The target is a C-type lysozyme inhibitor domain-containing protein from Pseudomonas, possibly one domain of a longer chain: MKGLLALVALAALGGCSSMSSPQQNDPWNRWVCDSNAEVHWRYIDSAQKEVDVRLNQSDQVFRLKAEPGAASGTLYSNNVLAFVNKGSEGLIYWDATNDLIGRGCKAR

The starting binder is a nanobody: QVKLQESGGGLVQPGESLTLSCAVSVRTFNFEKLGWYRQAPGKQREMVASIRISGSTTYLDSVKGRFTVSRDNTKNTVKLQMNSLKPEDTAIYYCNARSLKDGEVYTYWGQGTQVTVSS

Predicted complex (target, then binder):
Amino acid sequence: MKGLLALVALAALGGCSSMSSPQQNDPWNRWVCDSNAEVHWRYIDSAQKEVDVRLNQSDQVFRLKAEPGAASGTLYSNNVLAFVNKGSEGLIYWDATNDLIGRGCKAR
Amino acid sequence: QVKLQESGGGLVQPGESLTLSCAVSVRTFNFEKLGWYRQAPGKQREMVASIRISGSTTYLDSVKGRFTVSRDNTKNTVKLQMNSLKPEDTAIYYCNARSLKDGEVYTYWGQGTQVTVSS
């Protein structure tokens, strides 16, 4: 019985306790719109109820919540910024002013 | 052929109340957000209150606690209850609806209704 633990211990040490790189790659998706605006976004939770969004080169992170009302895909908003994710492309706009930031946003 | 029709504006004294109403002419409830904007002379248009399909609301800080937005999805109406009115609330008030369709944002505006609070 204890010999099996010794094999596991060697595998654990051999796998290195630091595991794969501790500096995980940024999980951000980079989408570019037809306006050349850049949308960097990621899900916060496994249920896909919230996203973080960054625009262009800005460090500002907008946390957005899923809302009903998109004909297809999912609308995310925090009453300042809104992002619609249709799976393969998106739409992004300023929620309070109705000003379009970009449409046709897709991975590039 | 979306038509927005405001009503309920007028002239009032400070501290009085008004209720604005906006009828939206389409049959569908696909407007993800309805709301009220205002524009005073010489100023930019600003959002006053908005309400989503979910019932979630957002208010301009200067009107919080005095104004209440509501929507009735069966009547296709949005209302703004304005209490404790101040001269600073004097403006043209516009109804606004937003629809999201086919990767586009569509915005619809009413003609506006004047609200005047005497000084």

The site combines strands, carrying target L75, S77, V84, L91, Y93, N98, L100 and R103, with loops that supply target E67 through A71, N79, K86, D95 and A96. Residues are numbered sequentially along each chain, not by an antibody scheme. All structures and binding outcomes here come from computation, not experiment.

At the start, the binder's CDR1 and CDR2 meet the target's E67 to G69 loop, S77, N79 and D95. Its CDR3 runs from target N98 across Y93 and L75 to R103. Each design is built on and compared with the template, the best sequence so far.

The first design, I53P/R98S, ranks worse than the starting nanobody. In CDR2, I53 rests against target P68, whereas proline finds no stable partner. In CDR3, R98 lies along target Y93, forms a salt bridge with D95 and hydrogen-bonds to N98 and the D95 backbone, while the short serine only grazes N98. Either loss could explain the drop.

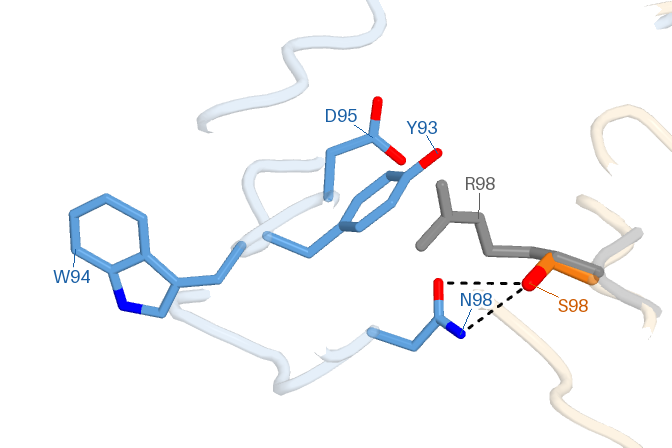
R98S near target Y93, D95 and N98, with the old side chain in gray, the new one in orange and target residues in blue. In every panel, a dashed line is a polar contact in that particular model; the text follows the consensus of the predictions, so the two can differ.

T58N/E104D is predicted to stabilize the complex. In CDR2, asparagine keeps the threonine's contact with target N79 but not its hydrogen bond. In CDR3, aspartate preserves the salt bridge to target R103 with a shorter side chain. A less flexible acid may be easier to hold in place, but the contacts show no clear gain and neither edit is tested alone. Both enter the template.

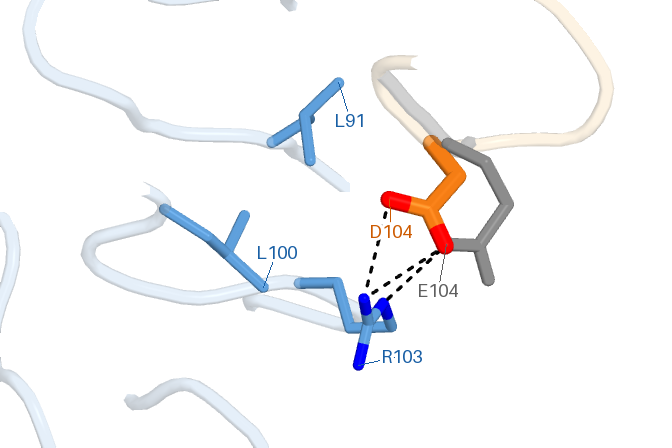
E104D with target L91, L100 and R103.

E32S/D102Q underperforms in silico. E32 in CDR1 touches target G69 and L75, and the smaller serine reaches only G69. CDR3 position 102 brushes target K86 with either residue, though glutamine removes a negative charge near that lysine. Elsewhere, binder R52 gains a salt bridge to target E67, but CDR2 loses hydrogen bonds to target S77 and E67, which may outweigh it.

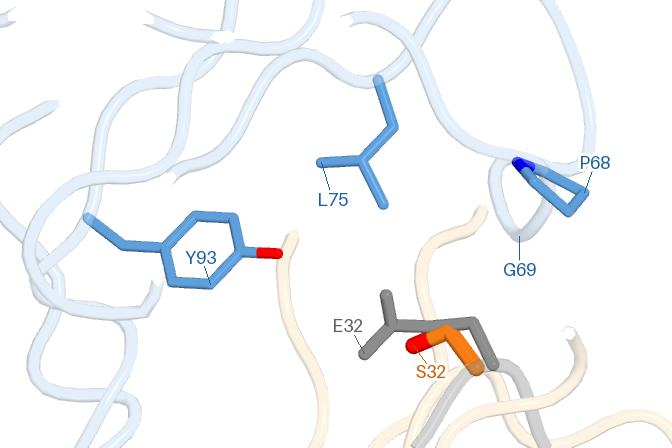
E32S with target P68, G69, L75 and Y93.

With S54R/L100S, the design ranks far worse, and no reliable bound arrangement emerges. In the template, S54 in CDR2 hydrogen-bonds to target E67 beside P68, and the binder's L100 in CDR3 covers target A70, L75 and Y93. Arginine may crowd the first spot, and serine offers little to the nonpolar second, but their effects cannot be separated.

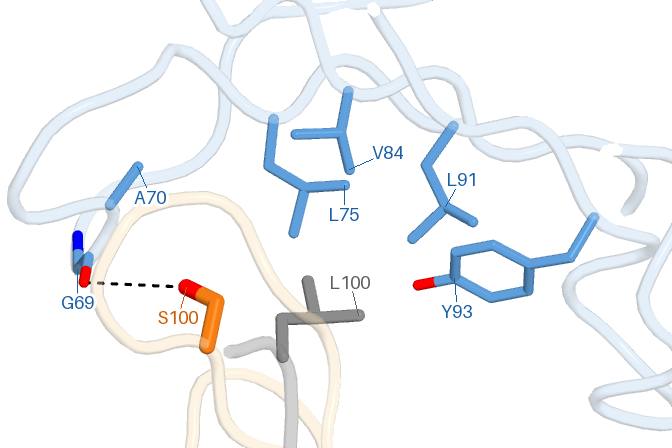
Binder L100S with target A70, L75, V84, L91 and Y93.

I53L/R98Y is predicted to destabilize the complex severely. Leucine leaves target P68 and only skims G69. Tyrosine lies against target Y93 and N98 without the arginine's salt bridge or hydrogen bonds. Binder K33 and S56 gain hydrogen bonds, but binder L100 comes away from target A70 and L75, and binder E32 from target G69. The bulky ring may be displacing neighboring parts of the interface.

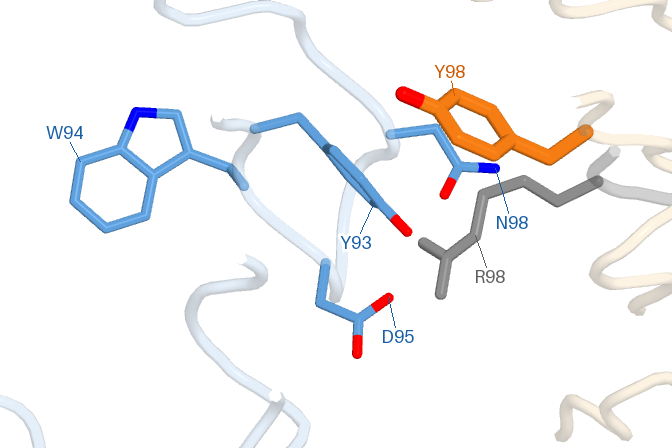
R98Y with target Y93, W94, D95 and N98.

S54W, a single edit, ranks far below the template. Tryptophan gives up the serine's hydrogen bond to target E67, instead contacting P68 and G69 and bonding to the G69 backbone. Binder E32 loses target G69, and binder L100 loses target A70 and L75. A large side chain here seems to win local contact at the expense of the wider fit.

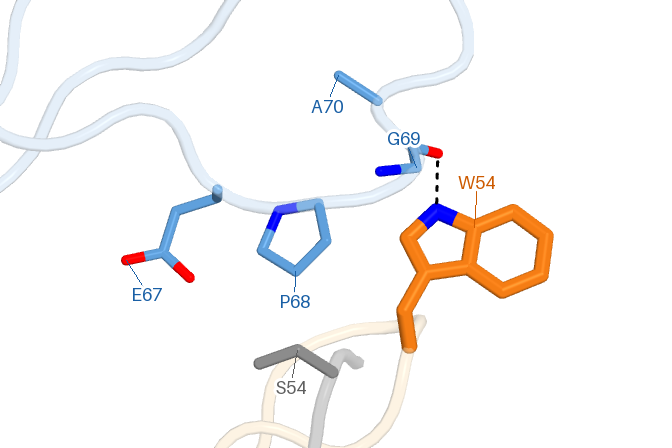
S54W with target E67, P68, G69 and A70.

S54N/N58H also ranks worse. Asparagine stays against target P68 but, although polar, does not reproduce the hydrogen bond to E67, and binder R52 no longer rests on that glutamate. Histidine touches target N79 much as N58 does. The visible losses center on target E67, though the histidine may contribute too.

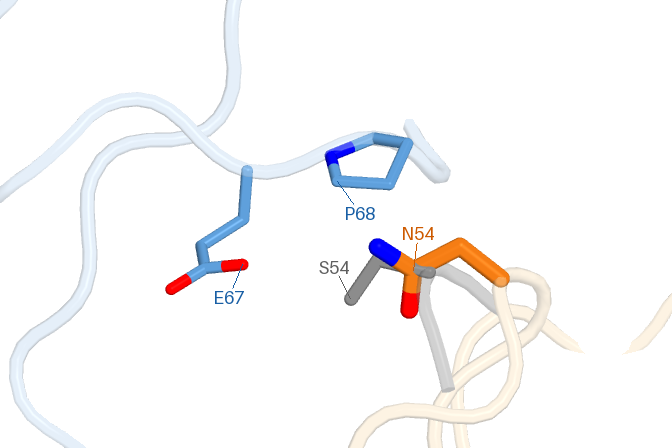
S54N with target E67 and P68.

R52L on its own underperforms badly in silico, leaving no dependable model of the complex. In the template, this CDR2 arginine lies along target E67, hydrogen-bonds to S77 and N79 and forms a salt bridge with D95. Leucine has neither charge nor side-chain hydrogen-bond donors, so it probably cannot satisfy this polar, acidic patch.

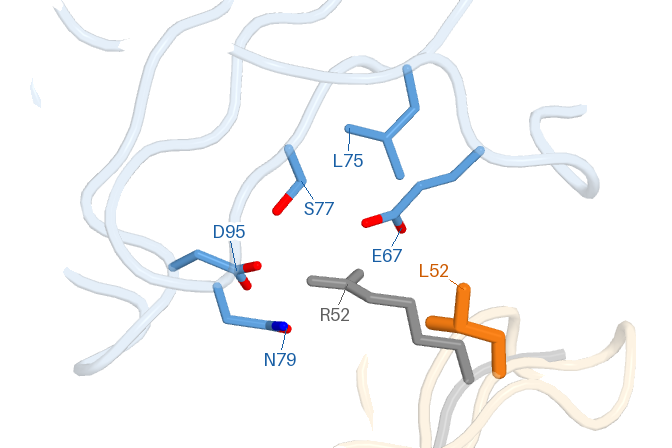
R52L with target E67, S77, N79 and D95.

For S54F/K101Y, the prediction is a strongly destabilized complex. Phenylalanine, like tryptophan, sits against target P68 and G69 with no hydrogen bond to E67. In CDR3, K101 has only a glancing contact with target A71, and tyrosine makes no lasting one. Binder R52 gains a salt bridge to target E67, yet the resemblance to S54W suggests that the ring at 54 costs more.

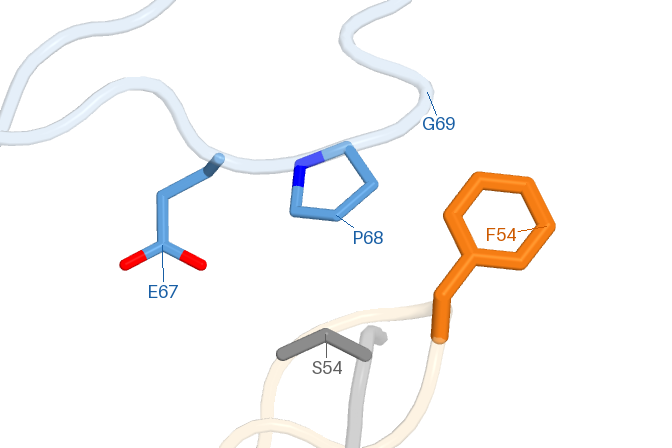
S54F with target E67, P68 and G69.

G103T/D104G ranks worse than the template. The binder's G103 in CDR3 lies loosely near target K86, L91 and R103, and threonine adds a hydrogen bond from its backbone to R103. Glycine at 104, however, removes the salt bridge to that arginine and only brushes target L91. Binder D102 gains hydrogen bonds while binder N96 loses its bond to target N98. The missing charge pair is a plausible cause.

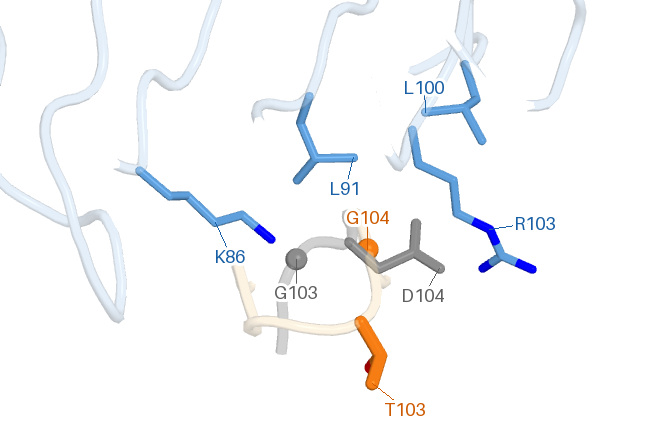
G103T/D104G with target K86, L91, L100 and R103.

N96V/L100Y, both in CDR3, underperforms by a wide margin in silico. Valine cannot make the asparagine's hydrogen bond to target N98, and binder T107 also loses touch with that residue. Tyrosine keeps target A70 but shifts toward V84, K86 and L91, giving up L75, Y93 and the leucine's backbone hydrogen bond with A71. The ring may be too large for the leucine's seat.

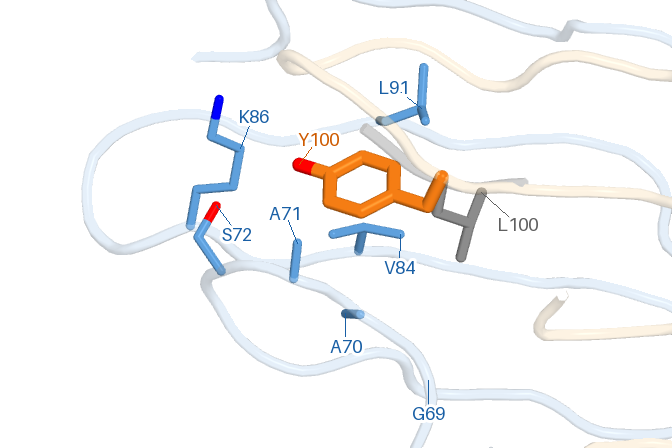
Binder L100Y with target A70, A71, V84, K86 and L91.

N96S/G103S ranks about level with the template, which stays as it is. Serine at 96 loses the hydrogen bond to target N98, while serine at 103 gains bonds to target K86 and E89. The effects may cancel, or both may be small. Either way, the bond from binder N96 looks dispensable here, which casts more suspicion on L100Y in the previous design.

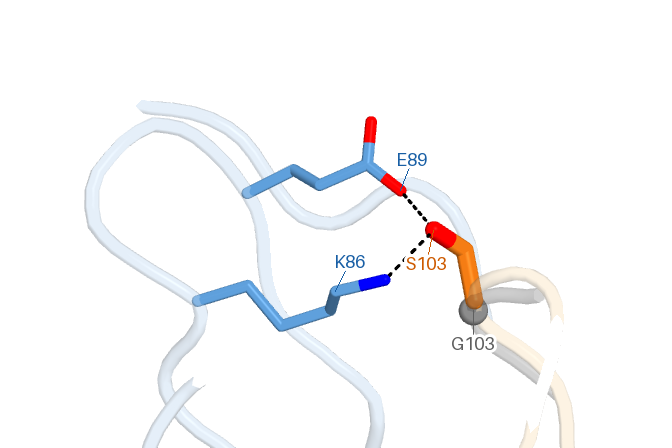
G103S with target K86 and E89.

R52K/S54I is predicted to destabilize the complex. Lysine keeps the hydrogen bonds to target S77 and N79 and forms salt bridges with both E67 and D95. Isoleucine touches target E67 and P68 but cannot replace the serine's hydrogen bond. Binder E32 also ends up near the like-charged target E67, and binder N58 leaves target N79. Since lysine retains the polar network, isoleucine is the likelier liability.

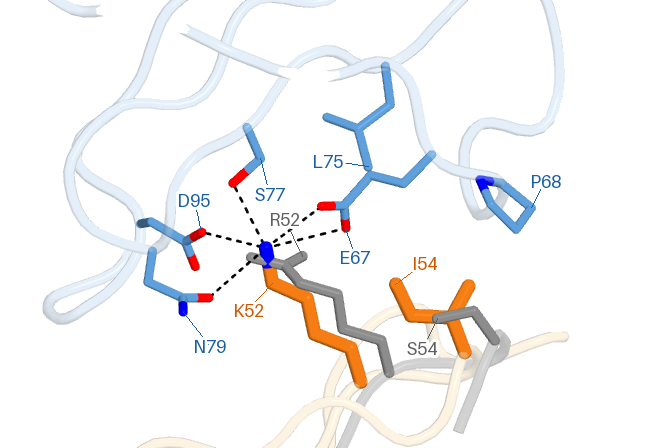
R52K/S54I with target E67, P68, S77, N79 and D95.

I53L alone leaves the ranking essentially unchanged and is not kept. Leucine rests on target P68 just as isoleucine does, so either aliphatic shape appears to suit it. This points to R98Y, alone or in combination, as the source of the steep fall with I53L/R98Y.

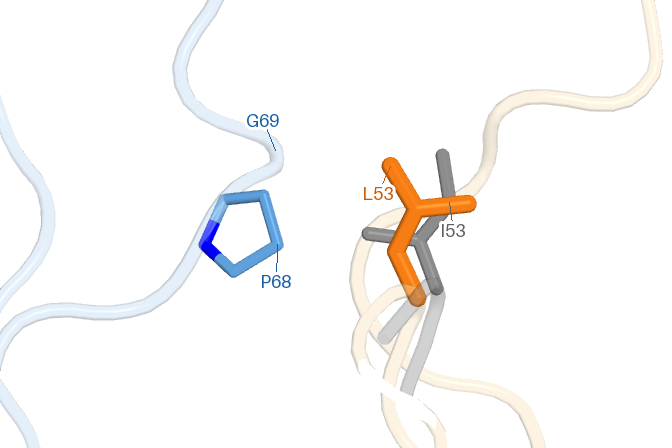
I53L with target P68 and G69.

R98V outperforms the template in silico. Valine gives up the arginine's contact with target Y93, its salt bridge to D95 and its hydrogen bonds, and simply sits against target N98. Binder K33 gains a hydrogen bond to target N98, while binder R52 and S56 gain a salt bridge and a hydrogen bond to target E67. Contacts from binder E32 to target G69 and binder L100 to target A70 are lost.

R98Y shows some of the same gains, so they cannot be the whole explanation, but with valine, binder L100 keeps its hold on target L75. A compact nonpolar residue may fit where tyrosine is too large and serine offers too little, although serine is seen only alongside I53P. R98V is carried forward.

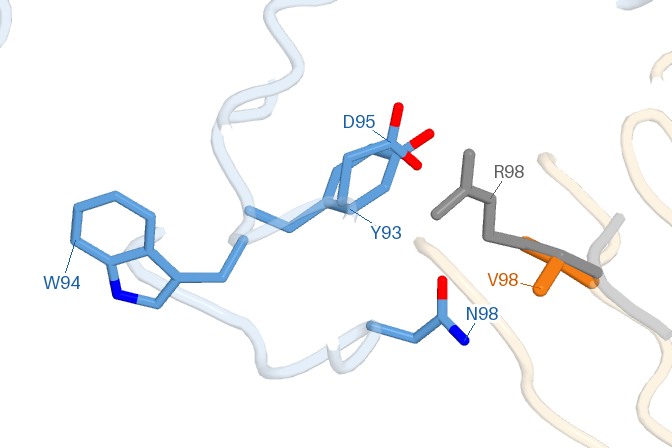
R98V with target Y93, W94, D95 and N98.

T57L/T107A ranks better than this updated template, and both edits are kept. CDR2 position 57 has no persistent target contact as threonine or leucine, and CDR3 position 107 touches target N98 as either threonine or alanine. The contacts do not explain the improvement or show which edit is responsible.

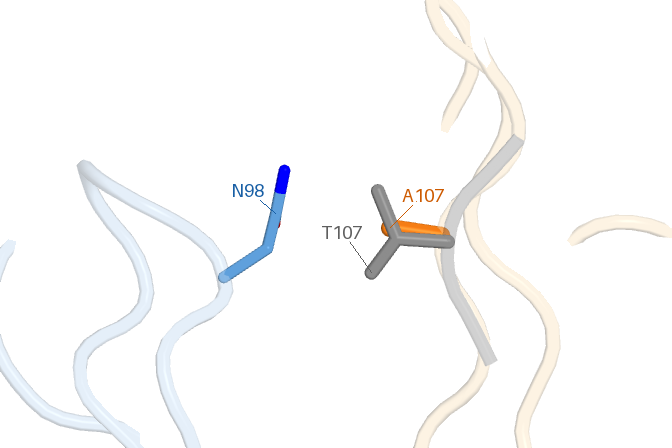
T107A with target N98.

N58D/G103E underperforms in silico and is set aside. Aspartate contacts target N79 as asparagine does, but brings a negative charge. Glutamate, replacing the loosely placed glycine, forms a salt bridge with target K86 while also approaching the negatively charged target E89. Repulsion may offset the new attraction, though the aspartate could also be at fault.

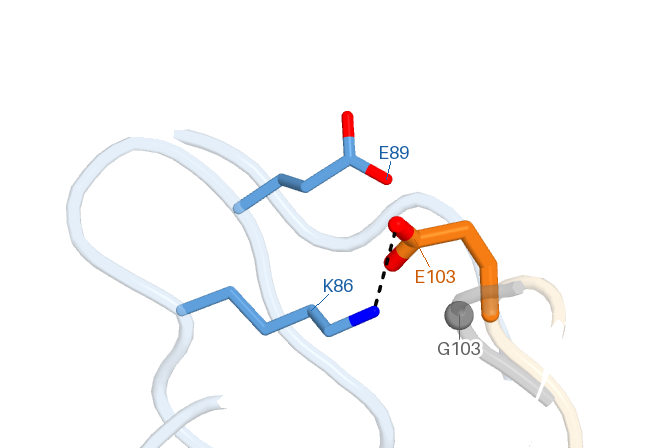
G103E with target K86 and E89.

The best design overall carries T57L/T58N/R98V/E104D/T107A and ranks far better than the start, with a confidently predicted interface: QVKLQESGGGLVQPGESLTLSCAVSVRTFNFEKLGWYRQAPGKQREMVASIRISGSLNYLDSVKGRFTVSRDNTKNTVKLQMNSLKPEDTAIYYCNAVSLKDGDVYAYWGQGTQVTVSS

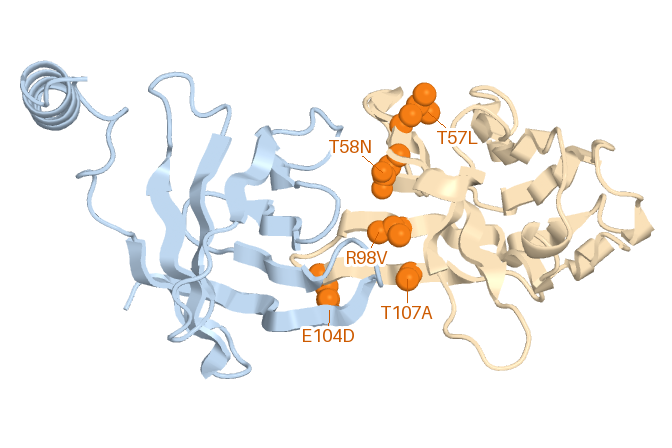
The final complex, with the target in pale blue, the binder in pale orange and side chains that differ from the start as orange spheres.

The predictions favor a binder that meets this target's acidic patch with positive charge and small hydrogen-bond donors. Binder R52 links target E67, S77, N79 and D95, while binder K33 also pairs with target D95 and framework Y37 bonds to the target A96 backbone. Binder S54 and S56 hydrogen-bond to target E67. Serine is preferred at 54, where every design with a larger residue ranks worse, and position 53 accepts isoleucine or leucine.

In CDR3, the predictions favor leucine at 100 against target L75 and Y93, with binder E32 and V105 adding contact to that surface, and an acid at 104 facing target R103. Compact valine suits position 98, even though it has no steady target contact in the final model. L57, N58, D104 and A107 belong to the best design, but each arrives in a pair and has no individually established benefit.

The clearest changes to avoid are a nonpolar residue at 52 and aromatic bulk at 54 or 98. Evidence from paired edits also argues against serine or tyrosine at 100, removing the acid at 104 and placing a new acid beside target E89. An added salt bridge or hydrogen bond is no guarantee of better predicted binding, so each is best judged by what happens to the rest of the interface.